The target was the bacterial protein annotated as protein export cytoplasm protein SecA ATPase RNA helicase.

Target sequence: MDLIETERLVLRQQTLEDAAFILALMNDPEWFRYIGDRGIRTYEEARAYIQEGALKMYDRHDFGLYLMELKGDRTPVGICGLIKRDSLDDVDLGFALARAYRGNGYAREAAAATVAYARDVVGLCRVVAIVSPDNTDSLRLLEGLGFSFERLIDYPTGDRVNLLALAI

Starting minibinder: HESGYEFFKKEFEKNYGLDFDKMMKGLVEDYKSGAMSLDDLKAIMVVFAQLIFGDASELKEAAKEAKDVEELKEAIDAFVEKLLSQ

Predicted starting complex, target first:
Amino acid sequence: MDLIETERLVLRQQTLEDAAFILALMNDPEWFRYIGDRGIRTYEEARAYIQEGALKMYDRHDFGLYLMELKGDRTPVGICGLIKRDSLDDVDLGFALARAYRGNGYAREAAAATVAYARDVVGLCRVVAIVSPDNTDSLRLLEGLGFSFERLIDYPTGDRVNLLALAI
Amino acid sequence: HESGYEFFKKEFEKNYGLDFDKMMKGLVEDYKSGAMSLDDLKAIMVVFAQLIFGDASELKEAAKEAKDVEELKEAIDAFVEKLLSQ
Repeated sequence: MDLIETERLVLRQQTLEDAAFILALMNDPEWFRYIGDRGIRTYEEARAYIQEGALKMYDRHDFGLYLMELKGDRTPVGICGLIKRDSLDDVDLGFALARAYRGNGYAREAAAATVAYARDVVGLCRVVAIVSPDNTDSLRLLEGLGFSFERLIDYPTGDRVNLLALAI
Repeated sequence: HESGYEFFKKEFEKNYGLDFDKMMKGLVEDYKSGAMSLDDLKAIMVVFAQLIFGDASELKEAAKEAKDVEELKEAIDAFVEKLLSQ
């Protein structure tokens, strides 16, 4: 299990024991607005989602979406990591915070460390990010990390979204 | 006045368009069947409380003493009642 460590956070691989946190995160109104509703409504469905998603990605690529925890008490606060989609040539950066932990700079802190991990451990020369045009907070975060707009793409939900890119 | 537990349920449903009673029924059935331990159920409730209220460390400690689902519900009730009184 790979760990990324920052000033305040630890990023670790998800396990099936994270299903309650993932269920709540996926059913947050901001998740519905910017990421989409996958119809996951029960603890068992969330366990299956982790098994078929994050755990398979770690097995296939040695990276994926990690669980973000506060260093001190290991409180889960969000997810952040790298995603390889069949629909994209490049690996993309993804992040989301639970509502209670927004506004503390955690997403920026985790995303910056994940970009460094992508460069130094995974060995990528380029990372992209997919962001809804109206997700102003995420756009600002990504631009602050040096990402720049590259093109519009079609998201699986049918929406047109921004693809931002960063050379690393 | 609604109980702390009922407040917790309402906040959960307000924040996450999930049917709390249906979800809890399933979790309790898993506990009673042996598919899930009481400690697992405690951890799940602590996660939900943390997501709603930000800090559930007092609930985590109080839940250690719960011997069944009813005592766990009582611990949640007391935790939320204390928060609301602050």

All structures were modeled rather than measured, so every effect on binding described here is a prediction.

## Design 1: L18F

The change L18F, in a binder loop, left predicted binding about the same, and the starting sequence remained the parent. Leucine had packed against target L23, N27 and R41. Phenylalanine lost R41, while neighboring binder G17 gained a backbone hydrogen bond to target N27, perhaps an even trade.

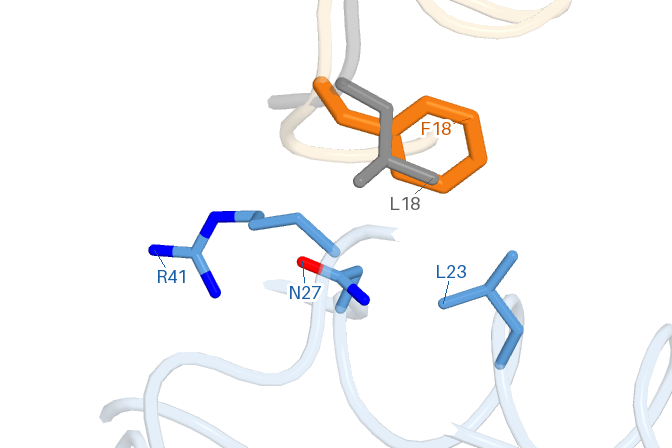
L18F beside target L23, N27 and R41, with the old side chain gray, the new one orange and target residues blue. Each close-up shows one of several predicted models, with close polar atoms joined by dashes; only those that persist from model to model count as bonds in the text.

## Design 2: D40E

With D40E in helix 3, the design ranked far better and became the parent. Aspartate had sat near target E17, another negative charge. The longer glutamate had no steady partner, which suggests that the benefit came from relieving repulsion. The backbone bond from binder G17 to target N27 also appeared.

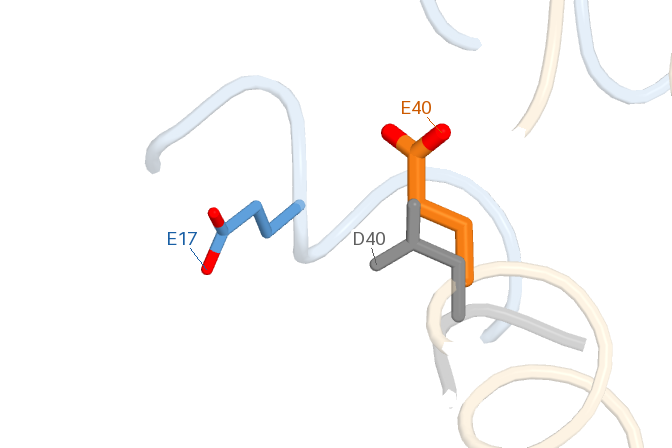
D40E shown with target E17.

## Design 3: V47A

V47A, also in helix 3, was predicted to impair binding severely and was discarded. Valine had rested on target A20 and F21, whereas the alanine variant could not be placed with confidence. A lone methyl group probably covered too little of this hydrophobic patch.

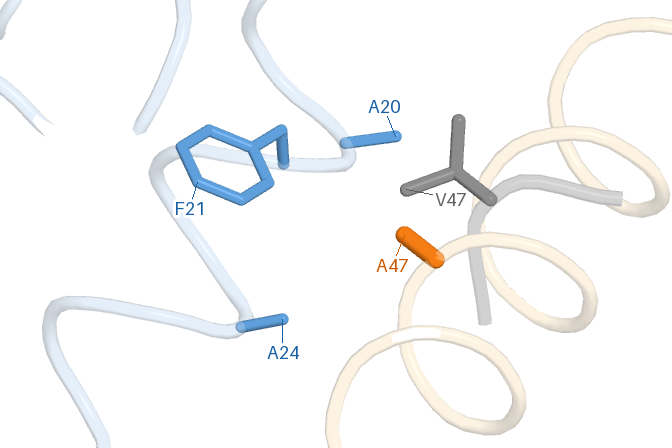
V47A shown with target A20, F21 and A24.

## Design 4: L51I

The calculation strongly disfavored L51I in helix 3, so leucine stayed. Isoleucine preserved the contact with target F21 and added A98, which leaves the loss unexplained. Its branching close to the backbone may have suited this helical position poorly.

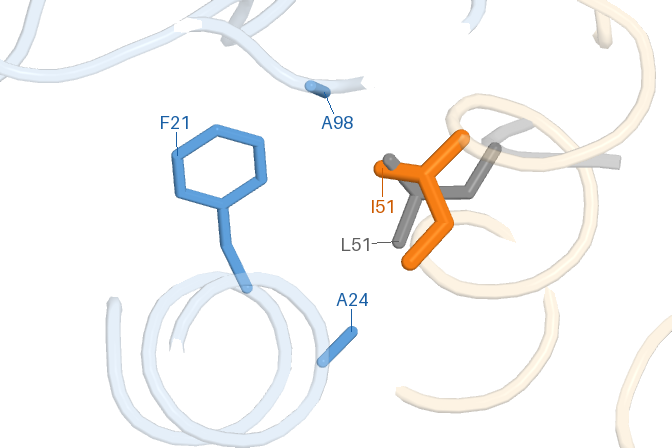
L51I shown with target F21, A24 and A98.

## Design 5: M23F and M36I

Combining M23F in helix 2 with M36I in the following loop was predicted to improve binding, and both were kept. Binder M23 had only grazed target L23, but the bulkier phenylalanine packed against it. Binder I36 lay on target Y43 as methionine had, and binder F48 gained target A24. Fuller hydrophobic packing is a plausible cause, although neither change was tested alone.

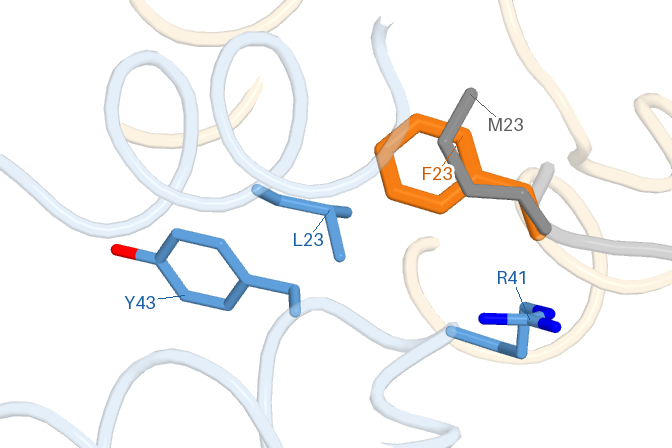
M23F shown with target L23, R41 and Y43.

## Design 6: L18W

The loop change L18W ranked far worse than the parent and was dropped. Tryptophan touched target N27 and R41 but no longer L23. Binder G17 also lost its bond to target N27, and binder L27 its contact with target Y43, suggesting that the large ring displaced the binder.

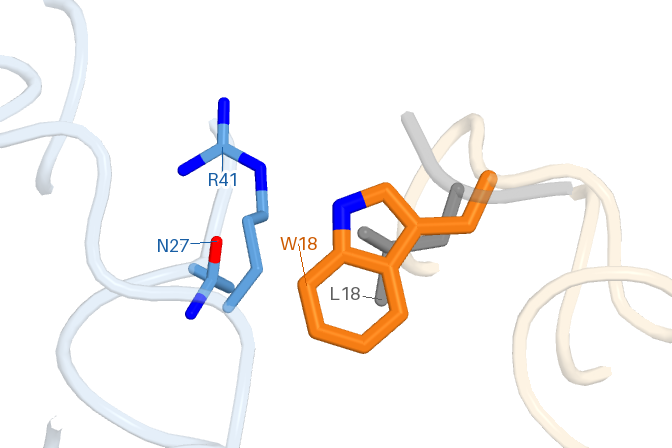
L18W near target N27 and R41, with the parent overlaid on the new pose.

## Design 7: L51Q

A design bearing L51Q was expected to be a much weaker binder and was set aside. Glutamine still met target F21, but binder L18 and L27 parted from target L23 and Y43, respectively. Taken with L51I, this suggested that the position needed both the shape and the nonpolar character of leucine.

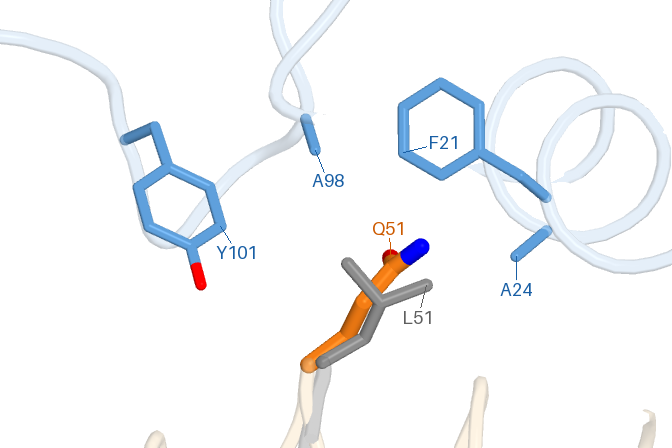
L51Q shown with target F21, A24, A98 and Y101.

## Design 8: Y16L and I44S

Pairing Y16L in helix 1 with I44S in helix 3 was inferior by the score, and neither was retained. Binder L16 kept target A24 but lost N27. The small, polar serine scarcely reached target A20 and Y43, where isoleucine had packed. Binder E40 gained a hydrogen bond to target Y43 and a salt bridge to target R47, apparently without making up the difference. Either change could have been responsible.

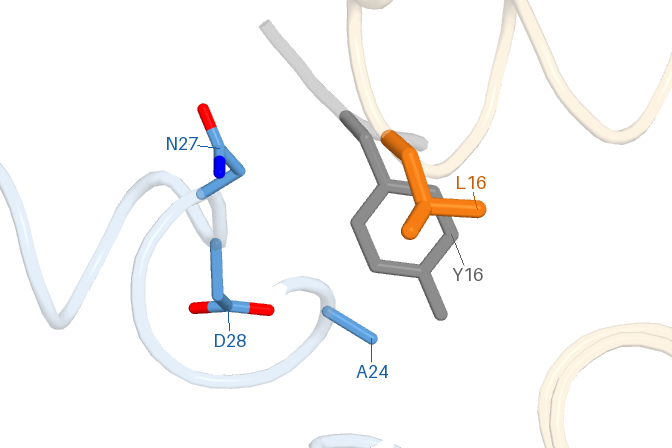
Y16L shown with target A24, N27 and D28.

## Design 9: I44H

I44H was heavily disfavored by the calculation, and the parent stood. Isoleucine had fitted against target A20 and Y43, but histidine yielded no reliable binding arrangement. Its polar ring was probably a poor match for that largely nonpolar surface.

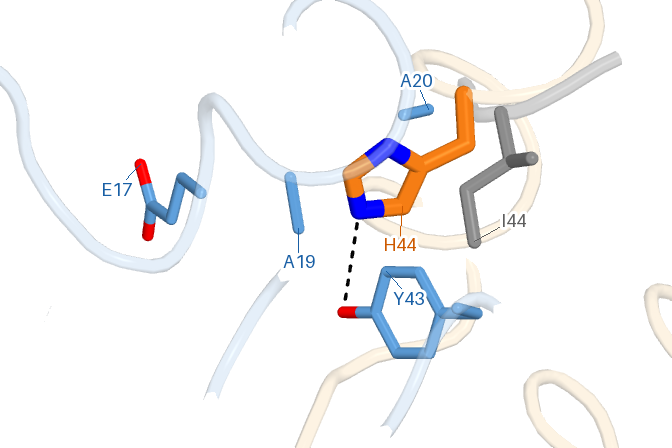
I44H shown with target E17, A19, A20 and Y43.

## Design 10: D30E

D30E in helix 2 was predicted to improve binding and was carried forward. Aspartate had merely placed a negative charge near target E44. Glutamate packed against target T42 and E44 and formed hydrogen bonds to T42 and the backbone of Y43 and E44. Its extra methylene apparently brought these partners within reach, outweighing the remaining repulsion. Elsewhere, binder L18 traded target L23 for F32.

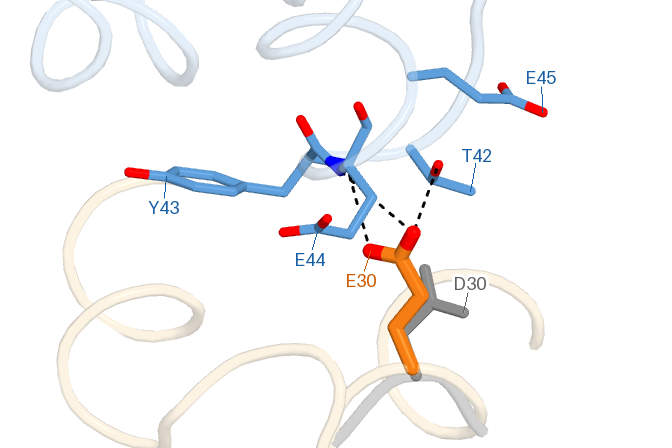
D30E near target T42, Y43, E44 and E45, with the parent overlaid on the new pose.

## Design 11: I44V

Superior by the score, the I44V design became the parent. Valine kept the contacts with target A20 and Y43 and added L23, while binder L27 regained target Y43. A slightly smaller side chain may have let the helices settle closer while remaining nonpolar, unlike serine or histidine.

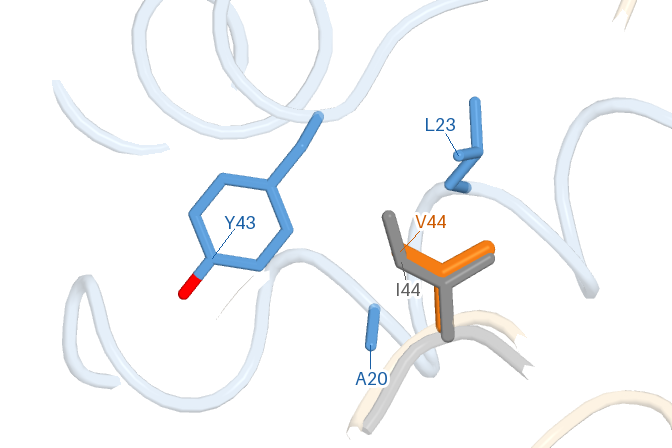
I44V shown with target A20, L23 and Y43.

## Design 12: G26N and I36M

G26N in helix 2, together with the reversion I36M, ranked about level with the parent and was not adopted. Asparagine, like glycine, only brushed target T42, and methionine took over the packing on target Y43. Target R47 lost its bonds to binder A35 and E40, though E40 gained a hydrogen bond to target Y43. The tolerated reversion hinted that M23F had mattered more in design 5.

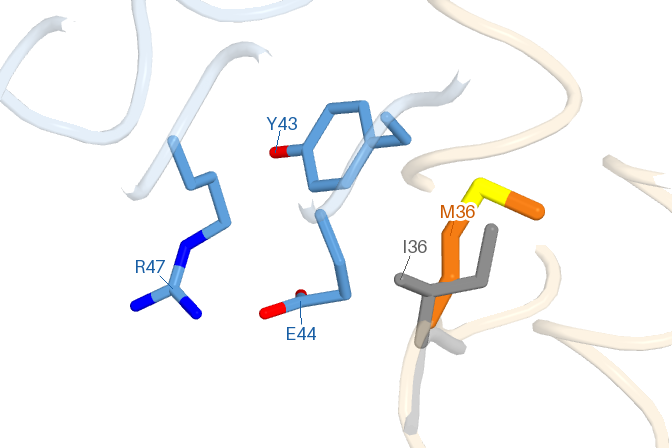
I36M shown with target Y43, E44 and R47.

## Design 13: A35G and E40H

The loop change A35G and the helix 3 change E40H were together predicted to impair binding greatly, and both were rejected. Glycine lost alanine's backbone hydrogen bond to target R47. Histidine touched target E17 and hydrogen-bonded to Y43, but gave up glutamate's salt bridge to R47. Since design 12 had lost the same R47 bonds at little cost, loop flexibility or histidine's bulk may have contributed.

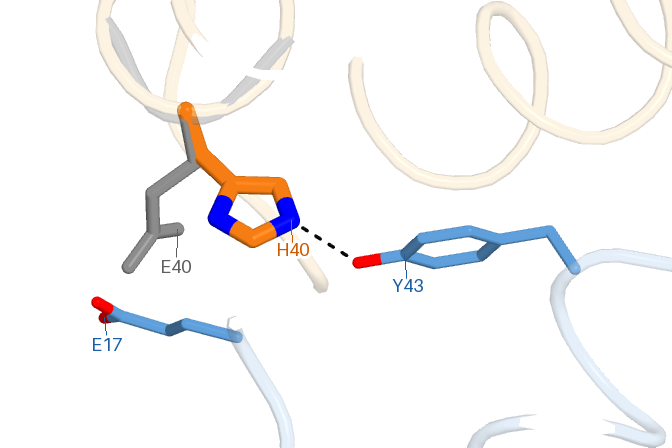
E40H near target E17 and Y43, with the parent overlaid on the new pose.

## Design 14: E30I

With E30I, the design was expected to be a weaker binder, so glutamate remained. Isoleucine lay against target Y43 and E44 but could not accept hydrogen bonds from their backbone or from T42. This supported the inference that glutamate's value lay in its polar tip as well as its reach.

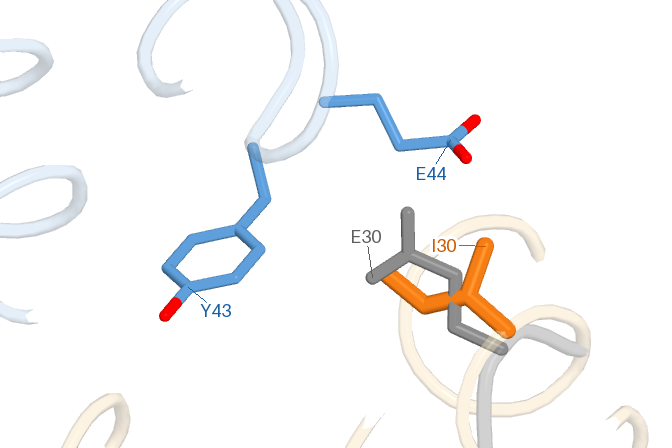
E30I near target Y43 and E44, with the parent overlaid on the new pose.

## Design 15: L18S and F48W

L18S in the loop, made alongside F48W in helix 3, ranked worse and was not kept. Serine lost leucine's contacts with target N27, F32 and R41, whereas tryptophan touched target A24 as phenylalanine had. The contacts pointed toward L18S, but the two effects were not separated.

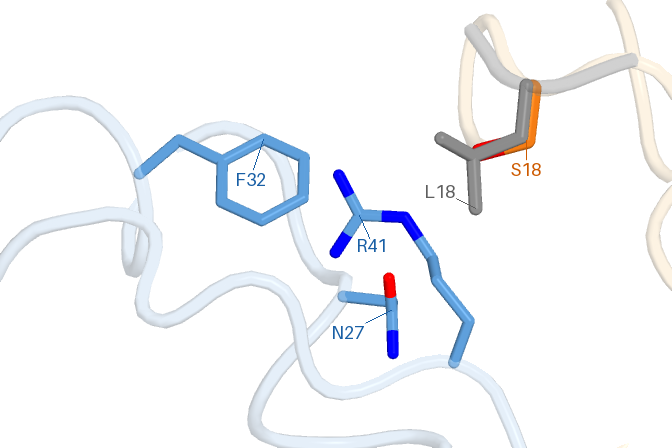
L18S shown with target N27, F32 and R41.

## What the predictions favored

Design 11 was the best overall and ranked far better than the start. It carried M23F, D30E, M36I, D40E and I44V, and its interface was modeled with confidence.

Final sequence: HESGYEFFKKEFEKNYGLDFDKFMKGLVEEYKSGAISLDELKAVMVVFAQLIFGDASELKEAAKEAKDVEELKEAIDAFVEKLLSQ

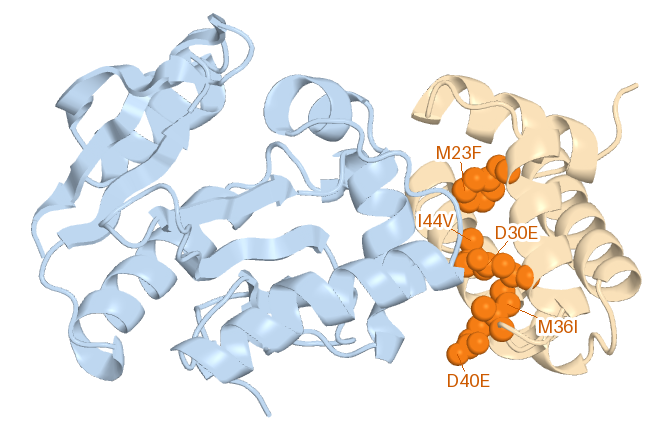
The final complex, with the target pale blue, the binder pale orange and the changed side chains as orange spheres.

The predictions favored a closely fitted nonpolar face on binder helix 3: V44 against target A20, L23 and Y43, V47 against target A20 and F21, and L51 against target A98 and Y101. Hydrophobic side chains at binder positions 18, 23, 27 and 36 extended this surface. Glutamate was preferred to aspartate at binder position 30, where it hydrogen-bonded to the target's T42–E44 segment, and at position 40, where it avoided target E17 and ultimately paired with target R47.

The calculations argued against alanine at binder position 47, isoleucine or glutamine at 51, tryptophan at 18, histidine at 44 and isoleucine at 30. Serine at 18 or 44, glycine at 35 and histidine at 40 also appeared best avoided, although each was tested only alongside another change.